# Exploring a nanobody interface with an anti-sigma factor

The target, an anti-sigma factor: MATVELRFSALPEHVRTARLVAAAVARRAGVDEAVLDEVRLAVGEACTRAVGLHQHVGITAPVKVSLIEEEKQFSIEVGDEAPHAVPGVKTSGDAVDELEAEEDEMGLAVISGLVDDVEVSAGEDGGLIRMTWPTASAVLPPI

The starting nanobody: EVQLVESGGGVVQPGGSLRLSCVASRIISSYDDMAWYRQTPGNQRDWLATILDTGKTFYADSVKGRFTVSRDNAKNTVYLQMNSLRPEDTALYYCRDSDYDYWGQGTLVTVSS

The site is helical. It includes a basic group (target R16, R19 and R40), acidic residues such as target D37, E38 and E45, and hydrophobic ones such as target L41, M106, V110 and L114.

Numbering runs sequentially along each chain, not by an antibody scheme, and residues are the nanobody's unless marked as the target's. Every structure and binding effect described here is predicted by computation, not measured.

## D32→E + F58→P

D32 in CDR1 forms a salt bridge with target R16, while F58 in CDR2 lies against target D37, E38 and L41. What do a longer acid and a proline do?

Result: Predicted affinity falls. The model finds no reliable placement for the nanobody, so contacts cannot explain the loss.

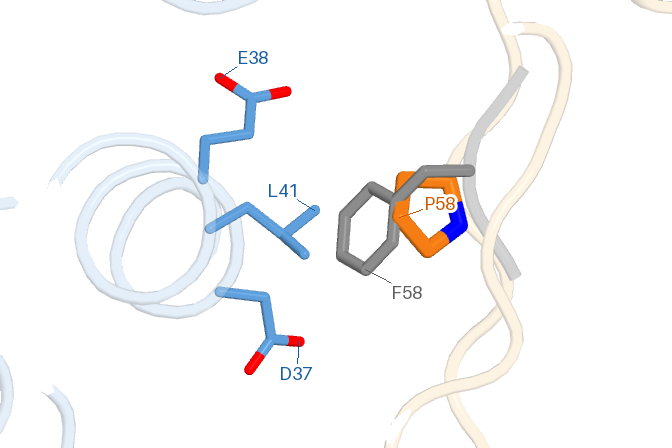
F58→P beside target D37, E38 and L41, with the old side chain gray, the new one orange and target residues blue. The close-ups each come from a single predicted structure, whose polar contacts are dashed; a bond that most other predictions lack is treated as absent in the text.

## D32→L + L52→R

D32 pairs with target R16, and L52 in CDR2 touches target D37 and L41. What if the first loses a charge and the second gains one?

Result: A predicted loss. The binding geometry is uncertain, and neither substitution can be singled out.

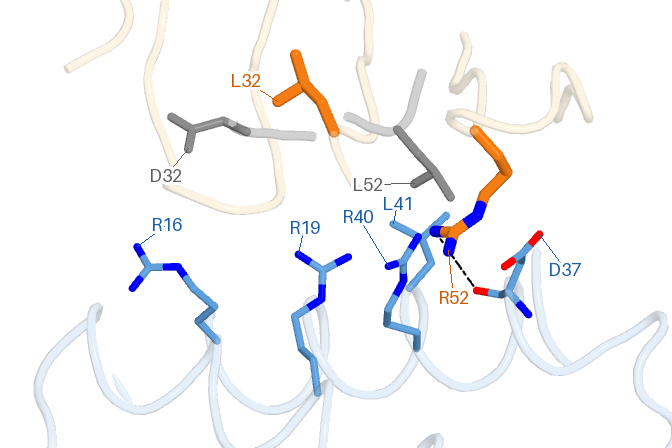
D32→L and L52→R with target R16, R19, D37, R40 and L41.

## D33→F

D33 in CDR1 makes salt bridges to target R19 and R40. Can an aromatic ring take their place?

Result: Predicted affinity rises sharply, making this the best design so far. F33 rests against both arginines and target L41. T54 gains contact and a hydrogen bond with target D37, while K56 loses its salt bridge there. Arginine offers a flat face and a hydrocarbon stem, and covering these along with leucine probably outweighs the lost charge pairs.

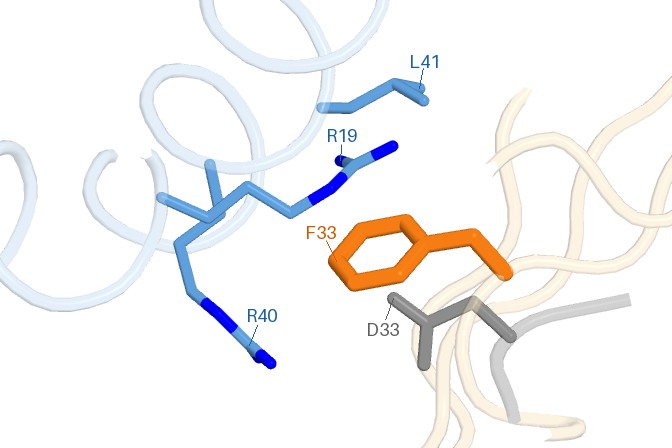
D33→F with target R19, R40 and L41.

## F58→H

With F33 carried forward, F58 touches target D37, E38, L41 and L114. How does a smaller, more polar ring fare?

Result: A large predicted loss. No dependable structure emerges, though histidine may be a poor match for the two leucines.

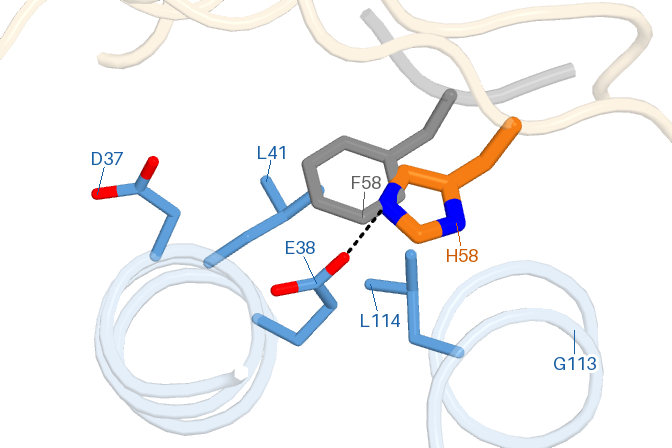
F58→H with target D37, E38, L41, G113 and L114.

## F33→L + R96→H

F33 covers target R19, R40 and L41, and R96 in CDR3 forms a salt bridge with target E45. What happens when both shrink?

Result: The modelled interface deteriorates badly. L33 misses target R40, and H96 has no stable partner. Either loss could be responsible, and new contacts from Y31 and Y37 apparently cannot compensate.

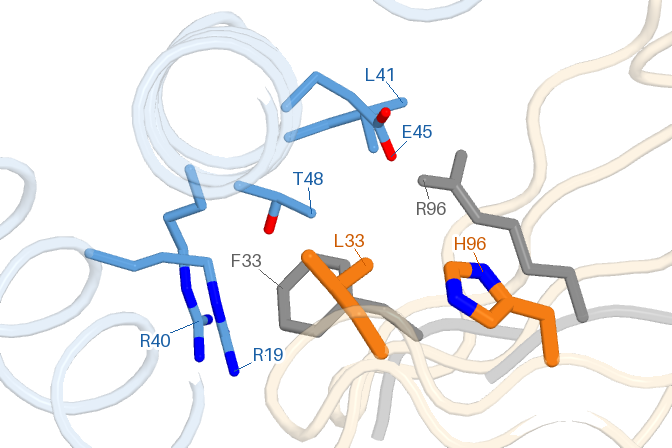
F33→L and R96→H with target R19, R40, L41, E45 and T48.

## L52→D

L52 sits against target D37 and L41. Is there a place for an acid here?

Result: Predicted affinity is about unchanged, and L52 stays. D52 gains a salt bridge to target R40 but approaches the like charge of target D37. That residue loses its contacts with T54 and regains its bridge to K56. These effects plausibly cancel.

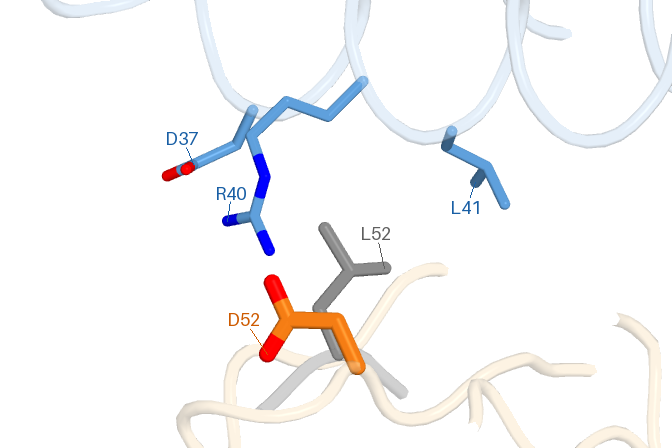
L52→D with target D37, R40 and L41.

## Y100→I

Y100 in CDR3 leans on target P12 and hydrogen bonds to target R16. Will a branched hydrocarbon serve?

Result: Predicted affinity falls. I100 only grazes target P12 and lacks the hydrogen bond, suggesting that hydrophobicity alone is insufficient.

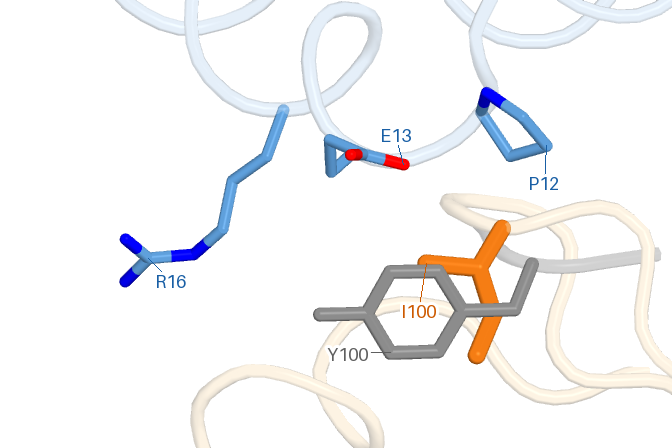
Y100→I with target P12, E13 and R16.

## D53→N

D53 in CDR2 forms a salt bridge with target R40. What does a neutral residue of similar shape do?

Result: The variant shows a predicted loss. N53 hydrogen bonds to target R40, and T54 fits less closely against target D37. The negative charge probably matters here.

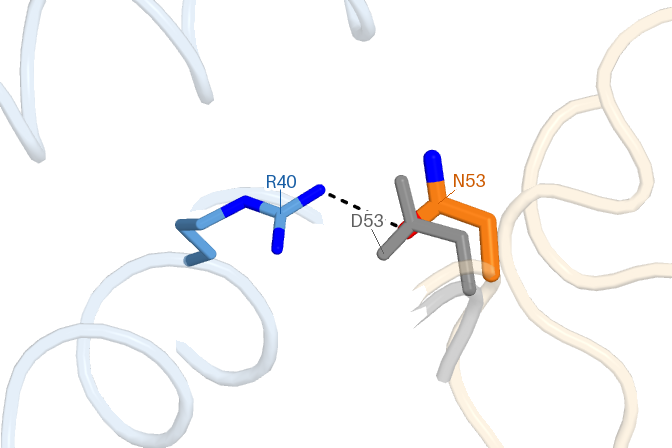
D53→N with target R40.

## Y100→W

Y100 meets target P12 and shares a hydrogen bond with target R16. How does a larger aromatic compare?

Result: Predicted affinity holds roughly steady, so Y100 stays. W100 preserves the proline contact without the hydrogen bond, while T54 loosens against target D37. A broad ring may matter more than the hydroxyl.

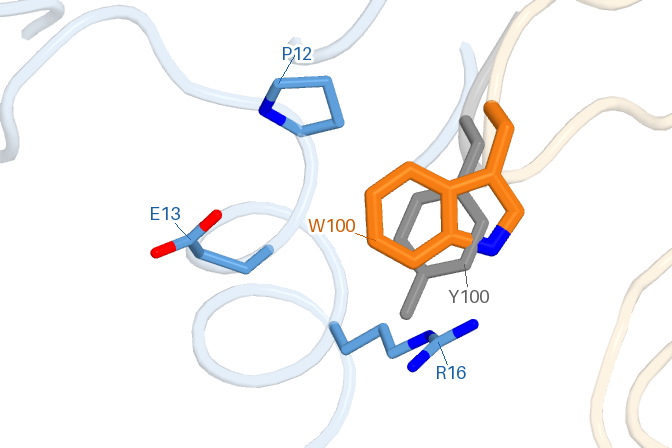
Y100→W with target P12, E13 and R16.

## Y100→S

Y100 offers target P12 and R16 a ring and a hydroxyl. What about a hydroxyl on a short side chain?

Result: Predicted affinity falls steeply. S100 scarcely reaches target P12 and makes no hydrogen bond to target R16. Elsewhere, Y37 replaces R45 against target M106. Together, the substitutions at position 100 point to a need for aromatic bulk.

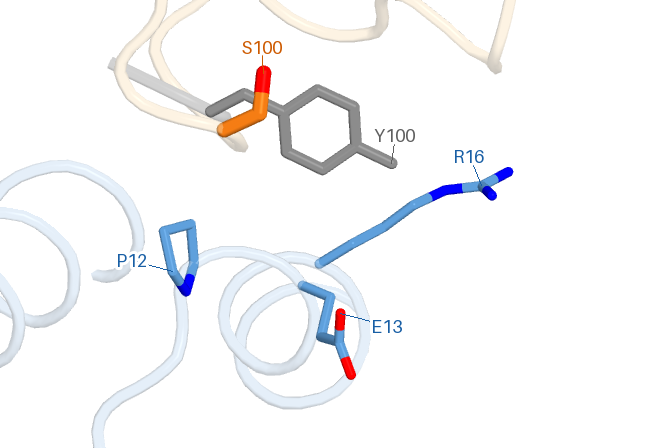
Y100→S with target P12, E13 and R16.

## K56→S + S98→T

K56 in CDR2 touches target D37. S98 in CDR3 hydrogen bonds to target E45 and has a backbone hydrogen bond with target T48. What follows from shortening one and branching the other?

Result: The modelled interface improves, and both substitutions join F33 in the best design so far. S56 keeps the contact with target D37 and adds a hydrogen bond, T98 only brushes target E45 and T48, and Y37 gains contact with target M106. The new hydrogen bond may help, but neither substitution is tested alone.

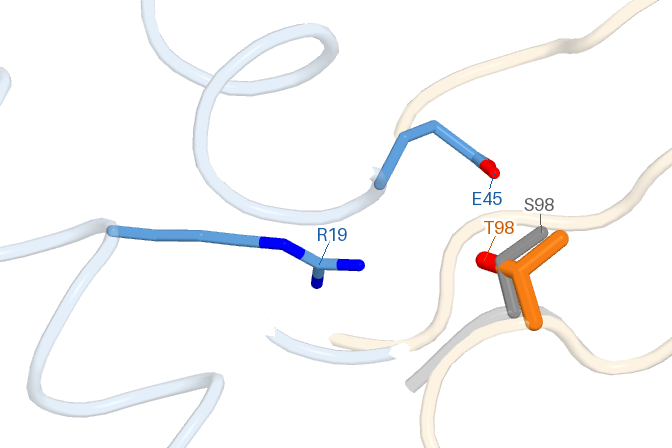
S98→T with target R19 and E45.

## D32→W + F58→Y

In the updated design, D32 still pairs with target R16, and F58 spans target D37, E38, L41 and L114. What do a bulky ring and an added hydroxyl bring?

Result: A predicted loss. Y58 retains those contacts and hydrogen bonds to the backbone of target E38, while W32 hardly meets target R16. The missing salt bridge is a plausible cause, though tyrosine could contribute.

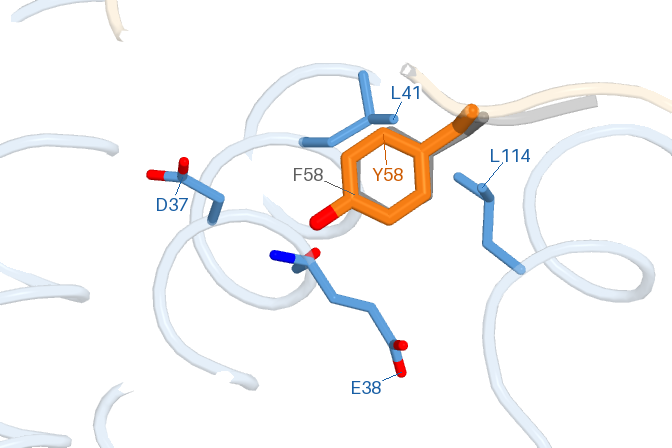
F58→Y with target D37, E38, L41 and L114.

## Y31→K + T54→D

Y31 in CDR1 skims target R16 and R19, while T54 in CDR2 touches and hydrogen bonds to target D37. How do charges fit at these positions?

Result: The modelled interface deteriorates sharply. K31 makes a backbone hydrogen bond with target R19, and D54 bridges to target R40 but lies close to target D37. Repulsion between the acids, or between lysine and the arginines, may be responsible.

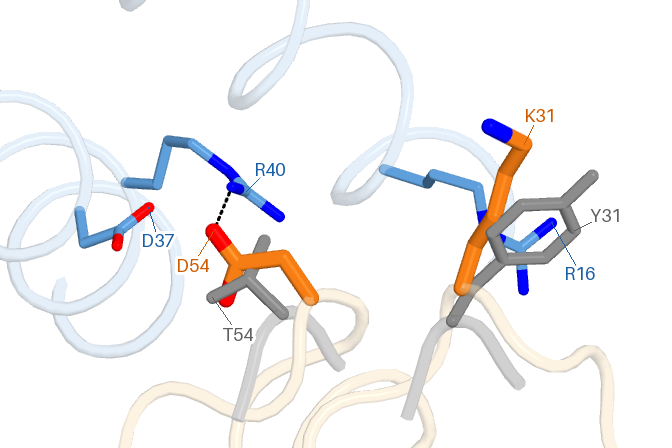
Y31→K and T54→D with target R16, D37 and R40.

## Y31→S + F58→V

Y31 has only glancing contact with target R16 and R19, whereas F58 lies across target D37, E38, L41 and L114. Can smaller residues do their jobs?

Result: Predicted affinity falls a long way. S31 contacts target R16, but V58 misses target E38 and L114, and Q44, L52 and T54 each lose an interaction. Removing the ring at 58 may loosen the wider interface, although its effect is not isolated.

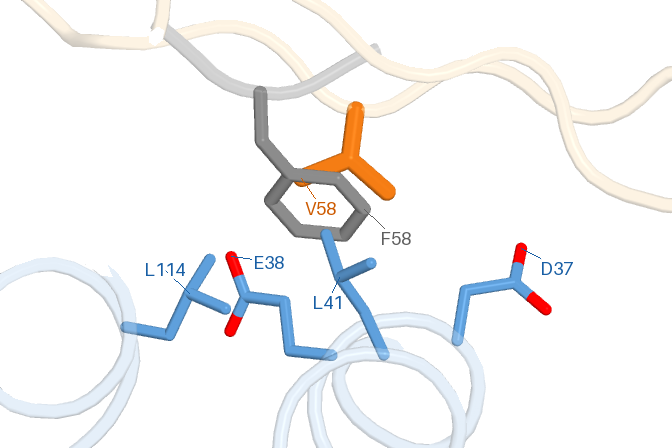
F58→V with target D37, E38, L41 and L114.

## Y31→D + F58→Q

Y31 again borders target R16 and R19, and F58 covers target D37, E38, L41 and L114. What about an acid and an amide?

Result: The predicted loss is large. D31 contacts target R16 and makes a backbone hydrogen bond with target R19. Q58 keeps only the leucines, and T54 lets go of target D37. The reduced coverage probably outweighs anything gained at 31.

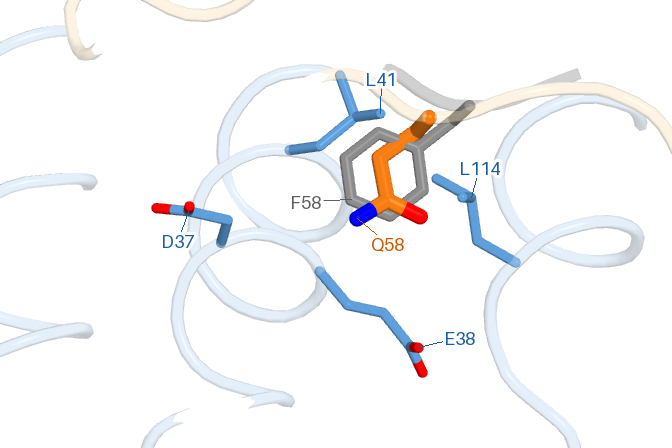
F58→Q with target D37, E38, L41 and L114.

## The final design: D33→F + K56→S + S98→T

The best design overall: EVQLVESGGGVVQPGGSLRLSCVASRIISSYDFMAWYRQTPGNQRDWLATILDTGSTFYADSVKGRFTVSRDNAKNTVYLQMNSLRPEDTALYYCRDTDYDYWGQGTLVTVSS

It shows a large predicted gain over the start, with a confidently modelled interface.

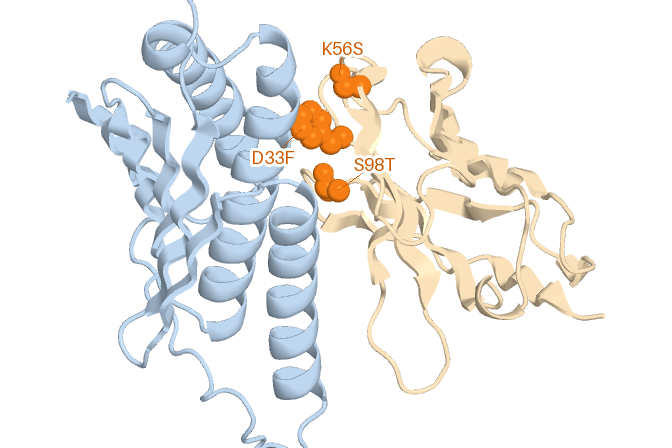
The final complex, with the target pale blue, the nanobody pale orange, and the side chains from D33→F, K56→S and S98→T as orange spheres.

## What this target wants

The predictions favor aromatic rings at three positions: phenylalanine at 33 against target R19, R40 and L41, phenylalanine at 58 across target D37, E38, L41 and L114, and tyrosine or tryptophan at 100 against target P12.

Around these, they favor an acid at 53 for target R40. Small hydroxyl residues at 54 and 56 appear to suit target D37, though S56 is supported only together with T98. The salt bridges from D32 to target R16 and from R96 to target E45 also seem worth keeping, on the evidence of paired substitutions. Framework residues Y37, R45, W47 and W103 cover target M106, V110 and L114, but alternatives there are untested.

The predictions argue against shrinking the three rings, neutralizing D53, or placing charges at both 31 and 54 beside like charges on the target. A salt bridge is best judged together with its neighbors and with the surface another side chain could cover.